# Mutating a minibinder against a Streptomyces protein

The target was the ferric siderophore reductase C-terminal domain-containing protein from Streptomyces.

Target sequence: MPQPGSTAPLIPLAKTLRQVAEVGPFFAVRTDPADPTAARAEGYVPLAELYEVGPGTDGTPSAARAPHSPRSPRSPHSPRLGGTSPALRHRHATVAGRLGTDETRVAASLSFQGLAGRLWSMAIGCAVLTGHVPDLGPERLWWHPELSAPNELWLPSPTPSSTPSPTPSSTTSPSLSPTPSPTTGSAPAPAPSPNPCPGDTGREAGTAPGAGAGAADVGLAQQVRTAVLDQHLIPLHRASAASGVSGALLWGNAGSALAGALMVLRDWLRTAPEAGAAAAAGPQGGASAQARALALARDLFAAEPLRESGHWLPDSRPPFRRTTCCLYYRVPGGGLCGDCVLPRVPGR

Starting minibinder sequence: MKKLNKKEFRKFLSAVKFFLFMFGGYFIDEDSDSTVDSDDLLENPDKYEDVLKKIYEKFTKIDDLEGELSFENFKEIMKEYKKELKK

Co-folded model of the target and the binder:
């Protein structure tokens, strides 16, 4: 029986993804043939290989490592010192070559942003147009290190109408430790200050949102966060730590990529003639799809880790002002990102 | 001139918008007076439609999803865009 959080089992996954691909190339993913052996023969590997942390990461490379390190602490400010996986190093080298730079942290920054853009696009497209996010987990979504969007991603497994389990990945180690729990809100000081009225029903979970989205959107933001952040960007963030790039910068890249994907989806919903048919296949028609996109965006940007990445400004162009720079200006011939914190290219 | 497929052109525009947002409008021009190049394109795409149609004719087939949306292709697109804007 299909898992509840999975895509509607009545519609084949490939048809859903073709519908979402009408938005644009960043929303597209290859699904044909549904044959992992063919994908491997063509040079694709599961994205999970990029996220693997090399052996030195488990904390015993000896000289440099603390012996009991690894499992507990996982602060974004304390990058893990393990090695970047061979697959991710290869990707960084490919990106650096295409950019004309030898700075590894620049390649890591832009590699992260590019993959984030693809993942956000597919997930929000599915969420808004169909009401569900399918299993795009890192063992199921395969990647080619030499290709570019949209052909670099392939979902070659035969139609799993339900999600098996998310990748537990071996590691997830454990327990991602400490999270702040529930963050849906911070566990704010609750209370310190006297309880005004609120008691601390801080309802982090429930309080703010109810207003905007309506019942049809229940769970969409969580499905998108699971599909993009938990399954991909958090592991990639961890795997990128050894490249010297700031963890906060990478979350700015993720926020910028989400804002770009939302901009493209919202523009398509407003202007493309075929958008009316696609939105009508989801709940409540086209106006509802636009409202779902805005509600989804508010929920995603209000939660960690994106809340500190910048400010989402849906009525502005650009619709996002990030708090960190993506380092693109350091690429030969490069300029500023569209939402850059810098006013001009330094030193250029 | 080849007949313009409106759906393919909108997919091309979608890709250009995404790249400009993520990678900036200064991508092909060191003279960075180009807020007009990227912000204006994002806000007023109809103003640039003829230029973008010409560039689309040169780079064809983004909607067939085969390798055409790459950083190198985007660099070429923005070089041609700037050339066409100079009239």
């Amino acid at each position: 029986m299909p898992q509840p959080g999975s895509t509607a089992p009545l519609i084949p996954l490939a048809k859903t993804l073709r519908q979402v691909a009408e938005v644009g190339p960043f929303f597209a993913v290859r699904t044909d043939p549904a044959d992992p052996t063919a994908a491997r023969a063509e040079g694709y590997v599961p994205l999970a290989e990029l996220y693997e942390v090399g052996p030195g990461t488990d904390g015993t490379p000896s000289a440099a490592r603390a012996p009991h390190s690894p499992r507990s602490p996982r602060s974004p400010h304390s990058p893990r010192l393990g090695g970047t996986s061979p697959a991710l190093r290869h990707r960084h080298a490919t990106v650096a070559g295409r950019l004309g730079t030898d700075e590894t942290r620049v390649a890591a920054s832009l590699s992260f942003q590019g993959l984030a853009g693809r993942l956000w696009s597919m997930a929000i497209g599915c969420a808004v147009l169909t009401g569900h996010v399918p299993d795009l987990g890192p063992e199921r979504l395969w990647w080619h290190p030499e290709l570019s969007a949209p052909n670099e991603l392939w979902l070659p497994s035969p139609t799993p109408s339900s999600t098996p389990s998310p990748t537990p990945s071996s590691t997830t180690s454990p327990s991602l430790s400490p999270t702040p729990s529930p963050t849906t809100g911070s566990a704010p000081a609750p209370a310190p200050s006297p309880n005004p009225c609120p008691g601390d029903t801080g309802r982090e979970a429930g309080t703010a949102p109810g207003a905007g989205a309506g019942a049809a959107d229940v769970g969409l933001a969580q499905q998108v966060r699971t599909a993009v952040l938990d399954q991909h960007l958090i592991p990639l963030h961890r795997a990128s730590a050894a490249s010297g790039v700031s963890g906060a910068l990478l979350w700015g890249n993720a926020g910028s990529a989400l804002a770009g994907a939302l901009m493209v989806l919202r523009d398509w919903l407003r202007t493309a003639p075929e958008a009316g048919a696609a939105a009508a296949a989801g709940p409540q028609g086209g106006a509802s799809a636009q409202a779902r996109a805005l509600a989804l965006a508010r929920d995603l940007f209000a939660a960690e880790p994106l809340r500190e990445s910048g400010h989402w400004l849906p009525d502005s162009r650009p619709p996002f002002r990030r708090t960190t720079c993506c380092l693109y200006y350091r690429v030969p011939g490069g300029g500023l990102c569209g939402d850059c914190v810098l006013p001009r290219v330094p030193g250029r | 001139m080849k007949k313009l497929n409106k759906k393919e052109f909108r997919k091309f525009l979608s890709a250009v918008k995404f790249f400009l947002f993520m990678f900036g409008g200064y991508f092909i021009d060191e003279d960075s007076d180009s807020t007009v190049d990227s912000d204006d394109l994002l806000e007023n795409p109809d103003k640039y439609e003829d230029v973008l149609k010409k560039i689309y004719e040169k780079f064809t087939k983004i909607d067939d999803l085969e390798g055409e949306l790459s950083f190198e292709n985007f660099k070429e697109i923005m070089k041609e865009y700037k050339k066409e804007l100079k009239k």

All structures and binding effects described here were predicted by computation, and none was measured.

## Design 1: Lys17Asn, Phe21Glu and Leu65Ala

Together, Lys17Asn, Phe21Glu and Leu65Ala were computed to be highly unfavorable. In the starting binder's first helix, Lys17 formed a salt bridge with target Asp267, while Phe21 lay against a largely nonpolar target patch including Ala259, Gly260, Met263 and Pro319. Binder Leu65, in a loop, only grazed target Pro150. The mutant could not be placed reliably, but removing an ion pair and putting a carboxylate on that patch were plausible costs.

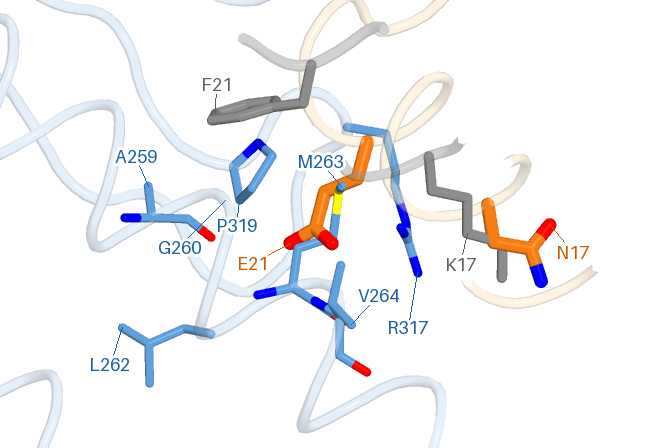
Binder mutations Phe21Glu and Lys17Asn near target Gly260, Met263 and Arg317, with old side chains gray, new ones orange and target residues blue. Dashes in these pictures mark polar contacts in a single prediction; the text follows the consensus of the predictions, so the two can differ.

## Design 2: Met22Gly, Phe23Tyr and Ile62Leu

Predicted affinity decreased sharply with Met22Gly, Phe23Tyr and Ile62Leu. Originally, binder Met22 rested on target Gln113 and Ala257, binder Phe23 met target Leu110 and Tyr328, and binder Ile62 had no lasting contact. No dependable complex emerged. Glycine may have removed packing and loosened the first helix, while tyrosine's hydroxyl may have lacked a partner.

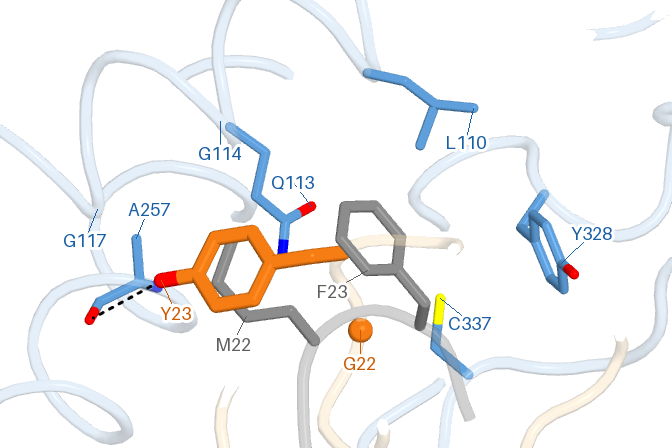
Binder Phe23Tyr and Met22Gly with target Leu110, Gln113, Ala257 and Tyr328.

## Design 3: Phe21Arg, Glu66Ser and Leu69Arg

The modelled interaction got weaker with Phe21Arg, Glu66Ser and Leu69Arg. Binder Arg21 formed a salt bridge with target Asp339 but gave up most of the ring's packing and the backbone hydrogen bond to target Gly338. In the binder's loop, Ser66 gained a hydrogen bond to the backbone of target Ala149, whereas Arg69 lost leucine's contacts with target Pro25 and Phe26. The new polar interactions apparently did not repay the lost hydrophobic contact.

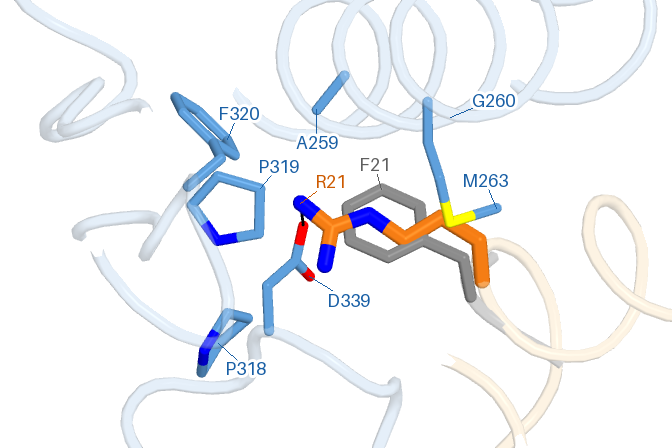
Binder Phe21Arg beside target Gly260, Met263, Pro319 and Asp339.

## Design 4: Gly25Ala, Leu69Met and Ser70Thr

Combining Gly25Ala, Leu69Met and Ser70Thr produced a large predicted loss. All three sat in binder loops, where Leu69 had leaned on target Pro25 and Phe26, and Gly25 and Ser70 had brushed target Leu336 and Ser148, respectively. The mutant's binding position was uncertain, and the contacts did not explain why such mild substitutions cost so much.

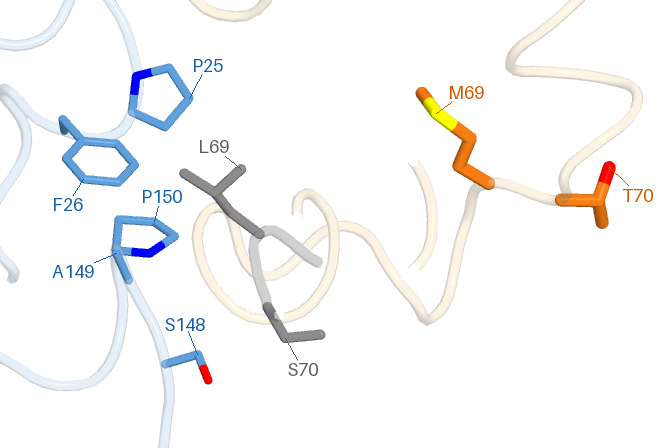
Binder Leu69Met and Ser70Thr near target Pro25, Phe26 and Ser148.

## Design 5: Lys11Ile

On its own, Lys11Ile was predicted to be very harmful. Binder Lys11, in the first helix, had lain against target Glu22, and no reliable arrangement was found without it. A long, positive side chain probably suited this acidic neighbor better than a branched hydrocarbon did.

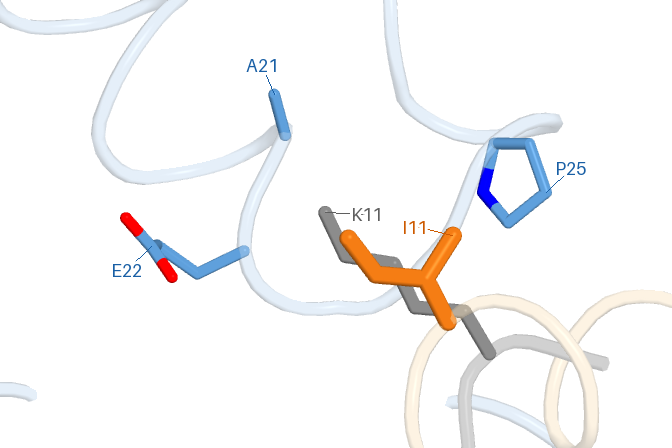
Binder Lys11Ile next to target Ala21, Glu22 and Pro25.

## Design 6: Glu66Val

Glu66Val was computed to be unfavorable. Glu66, in a binder loop, had only skimmed target Asn151, and valine found no consistent partner. The binder shifted, however, separating its Leu69, Phe71 and Glu72 from target Pro25, Leu99 and Arg98, respectively. The cost therefore seemed indirect.

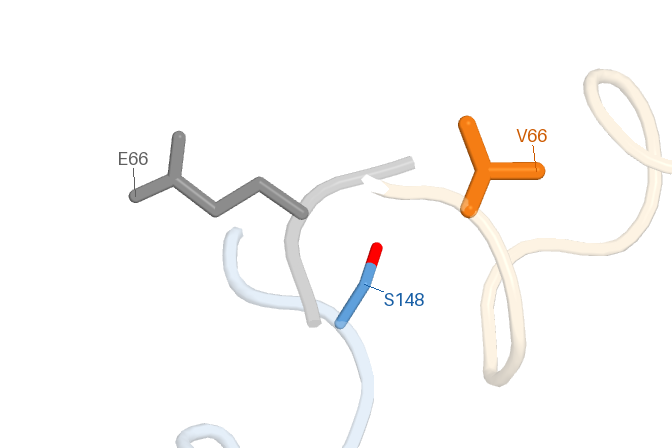
Binder Glu66Val with target Ser148.

## Design 7: Lys17His and Gly67Leu

With Lys17His and Gly67Leu, the modelled interaction got much weaker. No trustworthy structure resulted, but histidine, shorter than lysine and mostly neutral, was unlikely to preserve the salt bridge to target Asp267. Binder Gly67 had scarcely met target Asn151, although replacing it could have strained its loop.

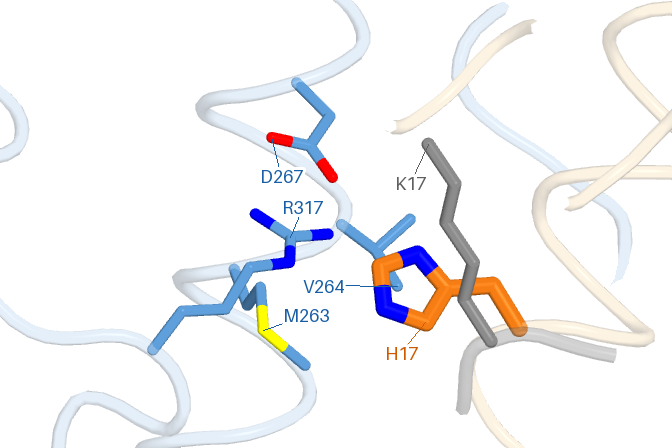
Binder Lys17His near target Met263, Val264, Asp267 and Arg317.

## Design 8: Arg10Ile, Met22Ile and Leu65Met

A large predicted loss followed Arg10Ile, Met22Ile and Leu65Met. Binder Arg10, in the first helix, had lain along target Ala272 and Pro273 and formed a salt bridge with target Glu274, which isoleucine could not do. At binder position 22, a branched side chain may have fitted poorly against target Gln113 and Ala257, while position 65 was peripheral. Without a reliable complex, these remained inferences.

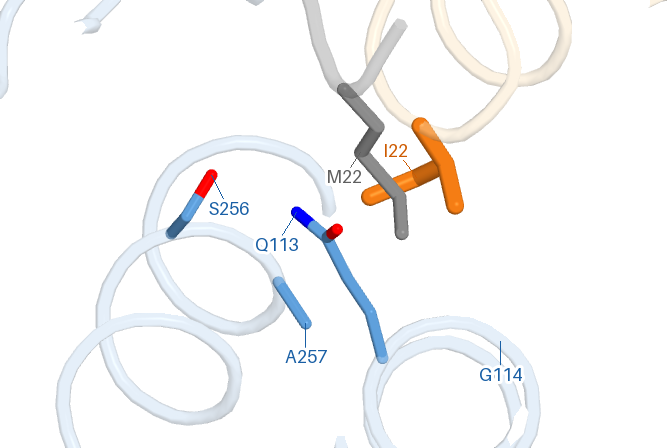
Binder Met22Ile beside target Gln113, Gly114, Ser256 and Ala257.

## Design 9: Phe21Ser and Met22Phe

Phe21Ser and Met22Phe decreased predicted affinity. Binder Phe22 kept methionine's contacts with target Gln113 and Ala257, but binder Ser21 touched only Gly260 of the broad target patch once covered. The binder's Arg10 and Lys11 also lost their packing against target Ala272 and Glu22, respectively. As in design 3, poorer coverage by position 21 was a likely contributor.

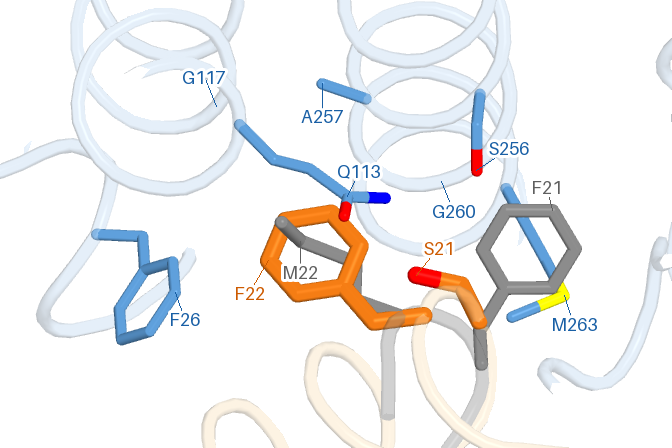
Binder Phe21Ser and Met22Phe among target Gln113, Ala257, Gly260 and Met263.

## Design 10: Arg10Met and Gly25Tyr

The pair Arg10Met and Gly25Tyr was computed to be strongly unfavorable, leaving the starting sequence as the best design so far. Methionine could not replace arginine's salt bridge to target Glu274, and tyrosine may have crowded the binder loop beside target Leu336. The mutant had no well-defined placement in which to check either idea.

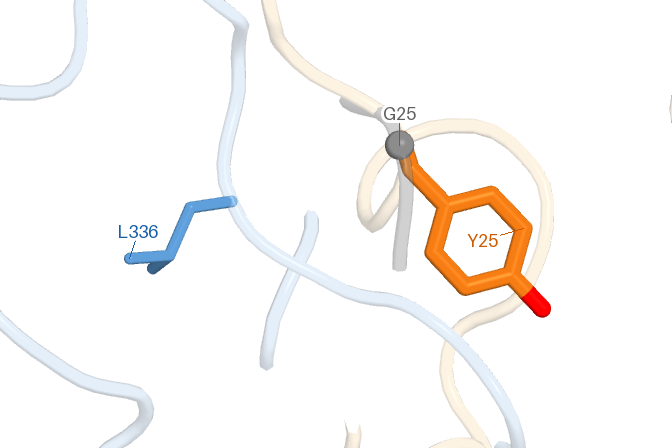
Binder Gly25Tyr next to target Leu336.

## Design 11: Phe18Met and Phe21Met

Predicted affinity increased with Phe18Met and Phe21Met, making this the best design so far. In the first helix, binder Met18 kept the ring's target partners: Phe26, Gly117, Gly260, Ala261 and Val264. Binder Met21 still covered target Ala259, Gly260, Met263, Pro318 and Pro319, though without the backbone hydrogen bond to Gly338.

The binder shifted, so that its Lys11 formed a salt bridge with target Glu22, and its Lys17 met target Val264 while approaching the like-charged target Arg317. Methionine, hydrophobic but flexible, may have let the helix settle more comfortably against a surface rich in glycine and alanine.

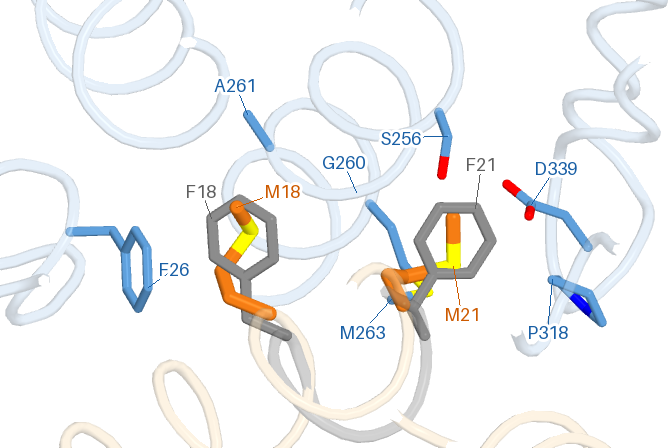
Binder Phe18Met and Phe21Met with target Phe26, Gly260, Ala261, Met263 and Pro318.

## Design 12: Met18Phe

The reversion Met18Phe was predicted to be harmful relative to design 11. Phenylalanine touched the same target residues, but the binder moved. Its Lys17, Phe19 and Glu72 lost contact with target Val264, Pro150 and Ser148, respectively, although its Leu69 gained a backbone hydrogen bond to target Ala149. This single mutation isolated a preference for Met18 when Met21 was present, perhaps because a rigid ring was harder to accommodate.

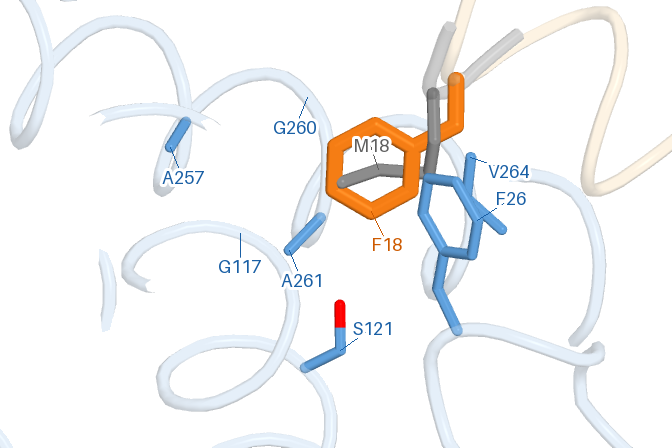
Binder Met18Phe among target Phe26, Gly117, Gly260, Ala261 and Val264.

## Design 13: Glu43Asp and Glu68Tyr

Adding Glu43Asp and Glu68Tyr to design 11 weakened the modelled interaction. Glu43, in the binder's second helix, had rested against target Arg317, which the shorter aspartate apparently could not reach. In the binder's loop, Tyr68 lost glutamate's slight contact with target Asn151. As the binder shifted, its Met21 regained the hydrogen bond to target Gly338, but its Lys11 lost the salt bridge to target Glu22.

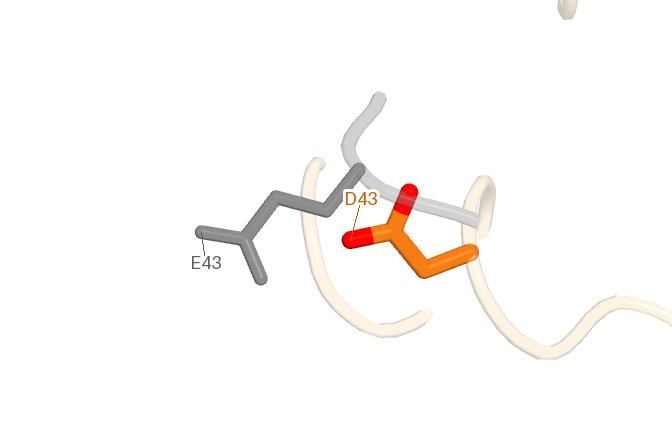
Binder Glu43Asp, with no target residue close enough to be drawn.

## Design 14: Phe12Leu, Tyr26Lys and Asp33Gly

Adding Phe12Leu, Tyr26Lys and Asp33Gly to design 11 gave a predicted gain, and this became the best design so far. Tyr26, in the binder's first strand, had lain against target Tyr328 and Val331. Lys26 instead rested on target Leu336 and paired with it through a backbone hydrogen bond. The backbone of binder Gly33 bonded to target Arg348, while binder position 12 had no persistent contact before or after.

The binder also shifted, bringing its Ile28 against target Gly335 and Arg348 and restoring the bond between its Met21 and target Gly338. Closer pairing with these target loop residues seemingly outweighed losses that included the salt bridge to target Glu22, but no single mutation could be credited.

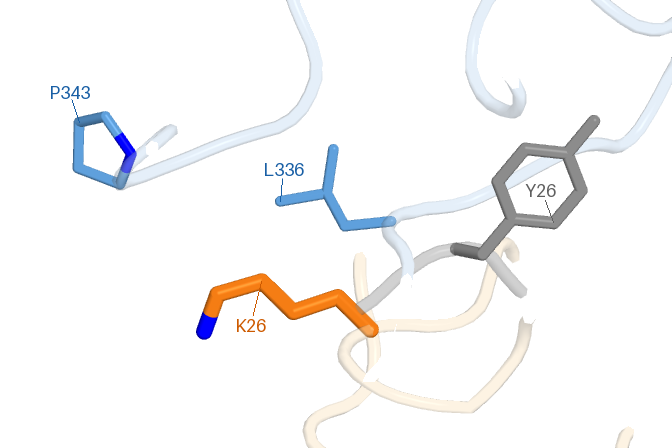
Binder Tyr26Lys near target Leu336 and Pro343.

## Design 15: Ser14Ala

Ser14Ala, made on design 14, was computed to be favorable and was kept. Ser14, in the binder's first helix, had formed a hydrogen bond to the backbone of target Val23, whereas alanine only lightly touched target Val23, Gly24, Pro25 and Val264. Contacts alone did not explain the gain. Alanine's greater helix propensity and lower cost of shedding water may have outweighed the lost bond.

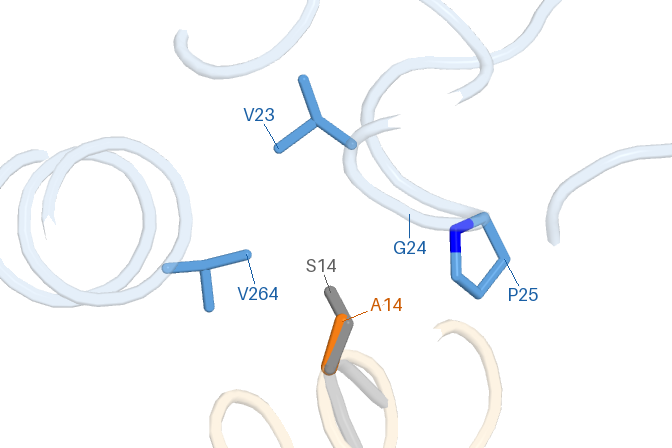
Binder Ser14Ala beside target Val23, Gly24, Pro25 and Val264.

## Phe12Leu, Ser14Ala, Phe18Met, Phe21Met, Tyr26Lys and Asp33Gly together

Design 15, carrying these six mutations, was the best overall, with a confidently modelled interface and a large predicted gain over the start.

Final sequence: MKKLNKKEFRKLLAAVKMFLMMFGGKFIDEDSGSTVDSDDLLENPDKYEDVLKKIYEKFTKIDDLEGELSFENFKEIMKEYKKELKK

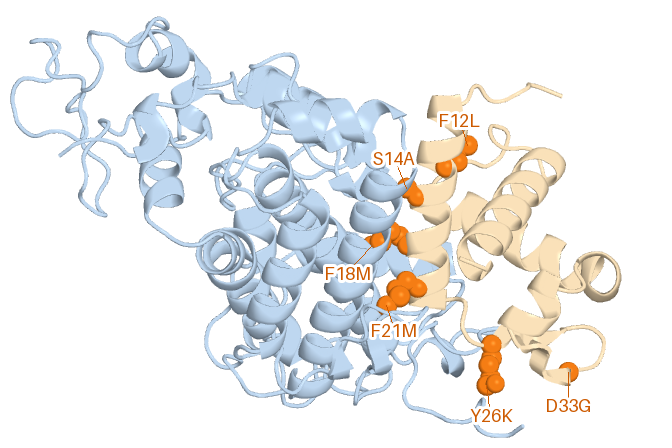
The whole final complex, with the target pale blue, the binder pale orange and side chains that differ from the start as orange spheres.

The predictions favored a first helix with a hydrophobic, adaptable face: alanine at binder position 14, methionine at 18 against target Phe26 and Val264, and a sizable nonpolar residue at 21 over target Gly260 and Pro319. They also favored keeping binder Met22 and Phe23, though these were changed only alongside other mutations.

Around that face, they favored positive side chains at binder positions 10, 11 and 17, facing target Glu274, Glu22 and Asp267, respectively. Only position 11 was tested alone. Beyond the helix, the preferred design used backbone hydrogen bonds from binder Gly25 and Lys26 to target Leu336, and from binder Gly33 to target Arg348, with binder Ile28 adding packing.

The predictions argued against Ile11 or Val66 in the binder, and against Phe18 alongside Met21. Less directly, since the evidence came from combined mutations, they disfavored charged or small polar residues at position 21, enlarging Gly25, shortening Glu43, and removing the positive charge at position 10 or 17.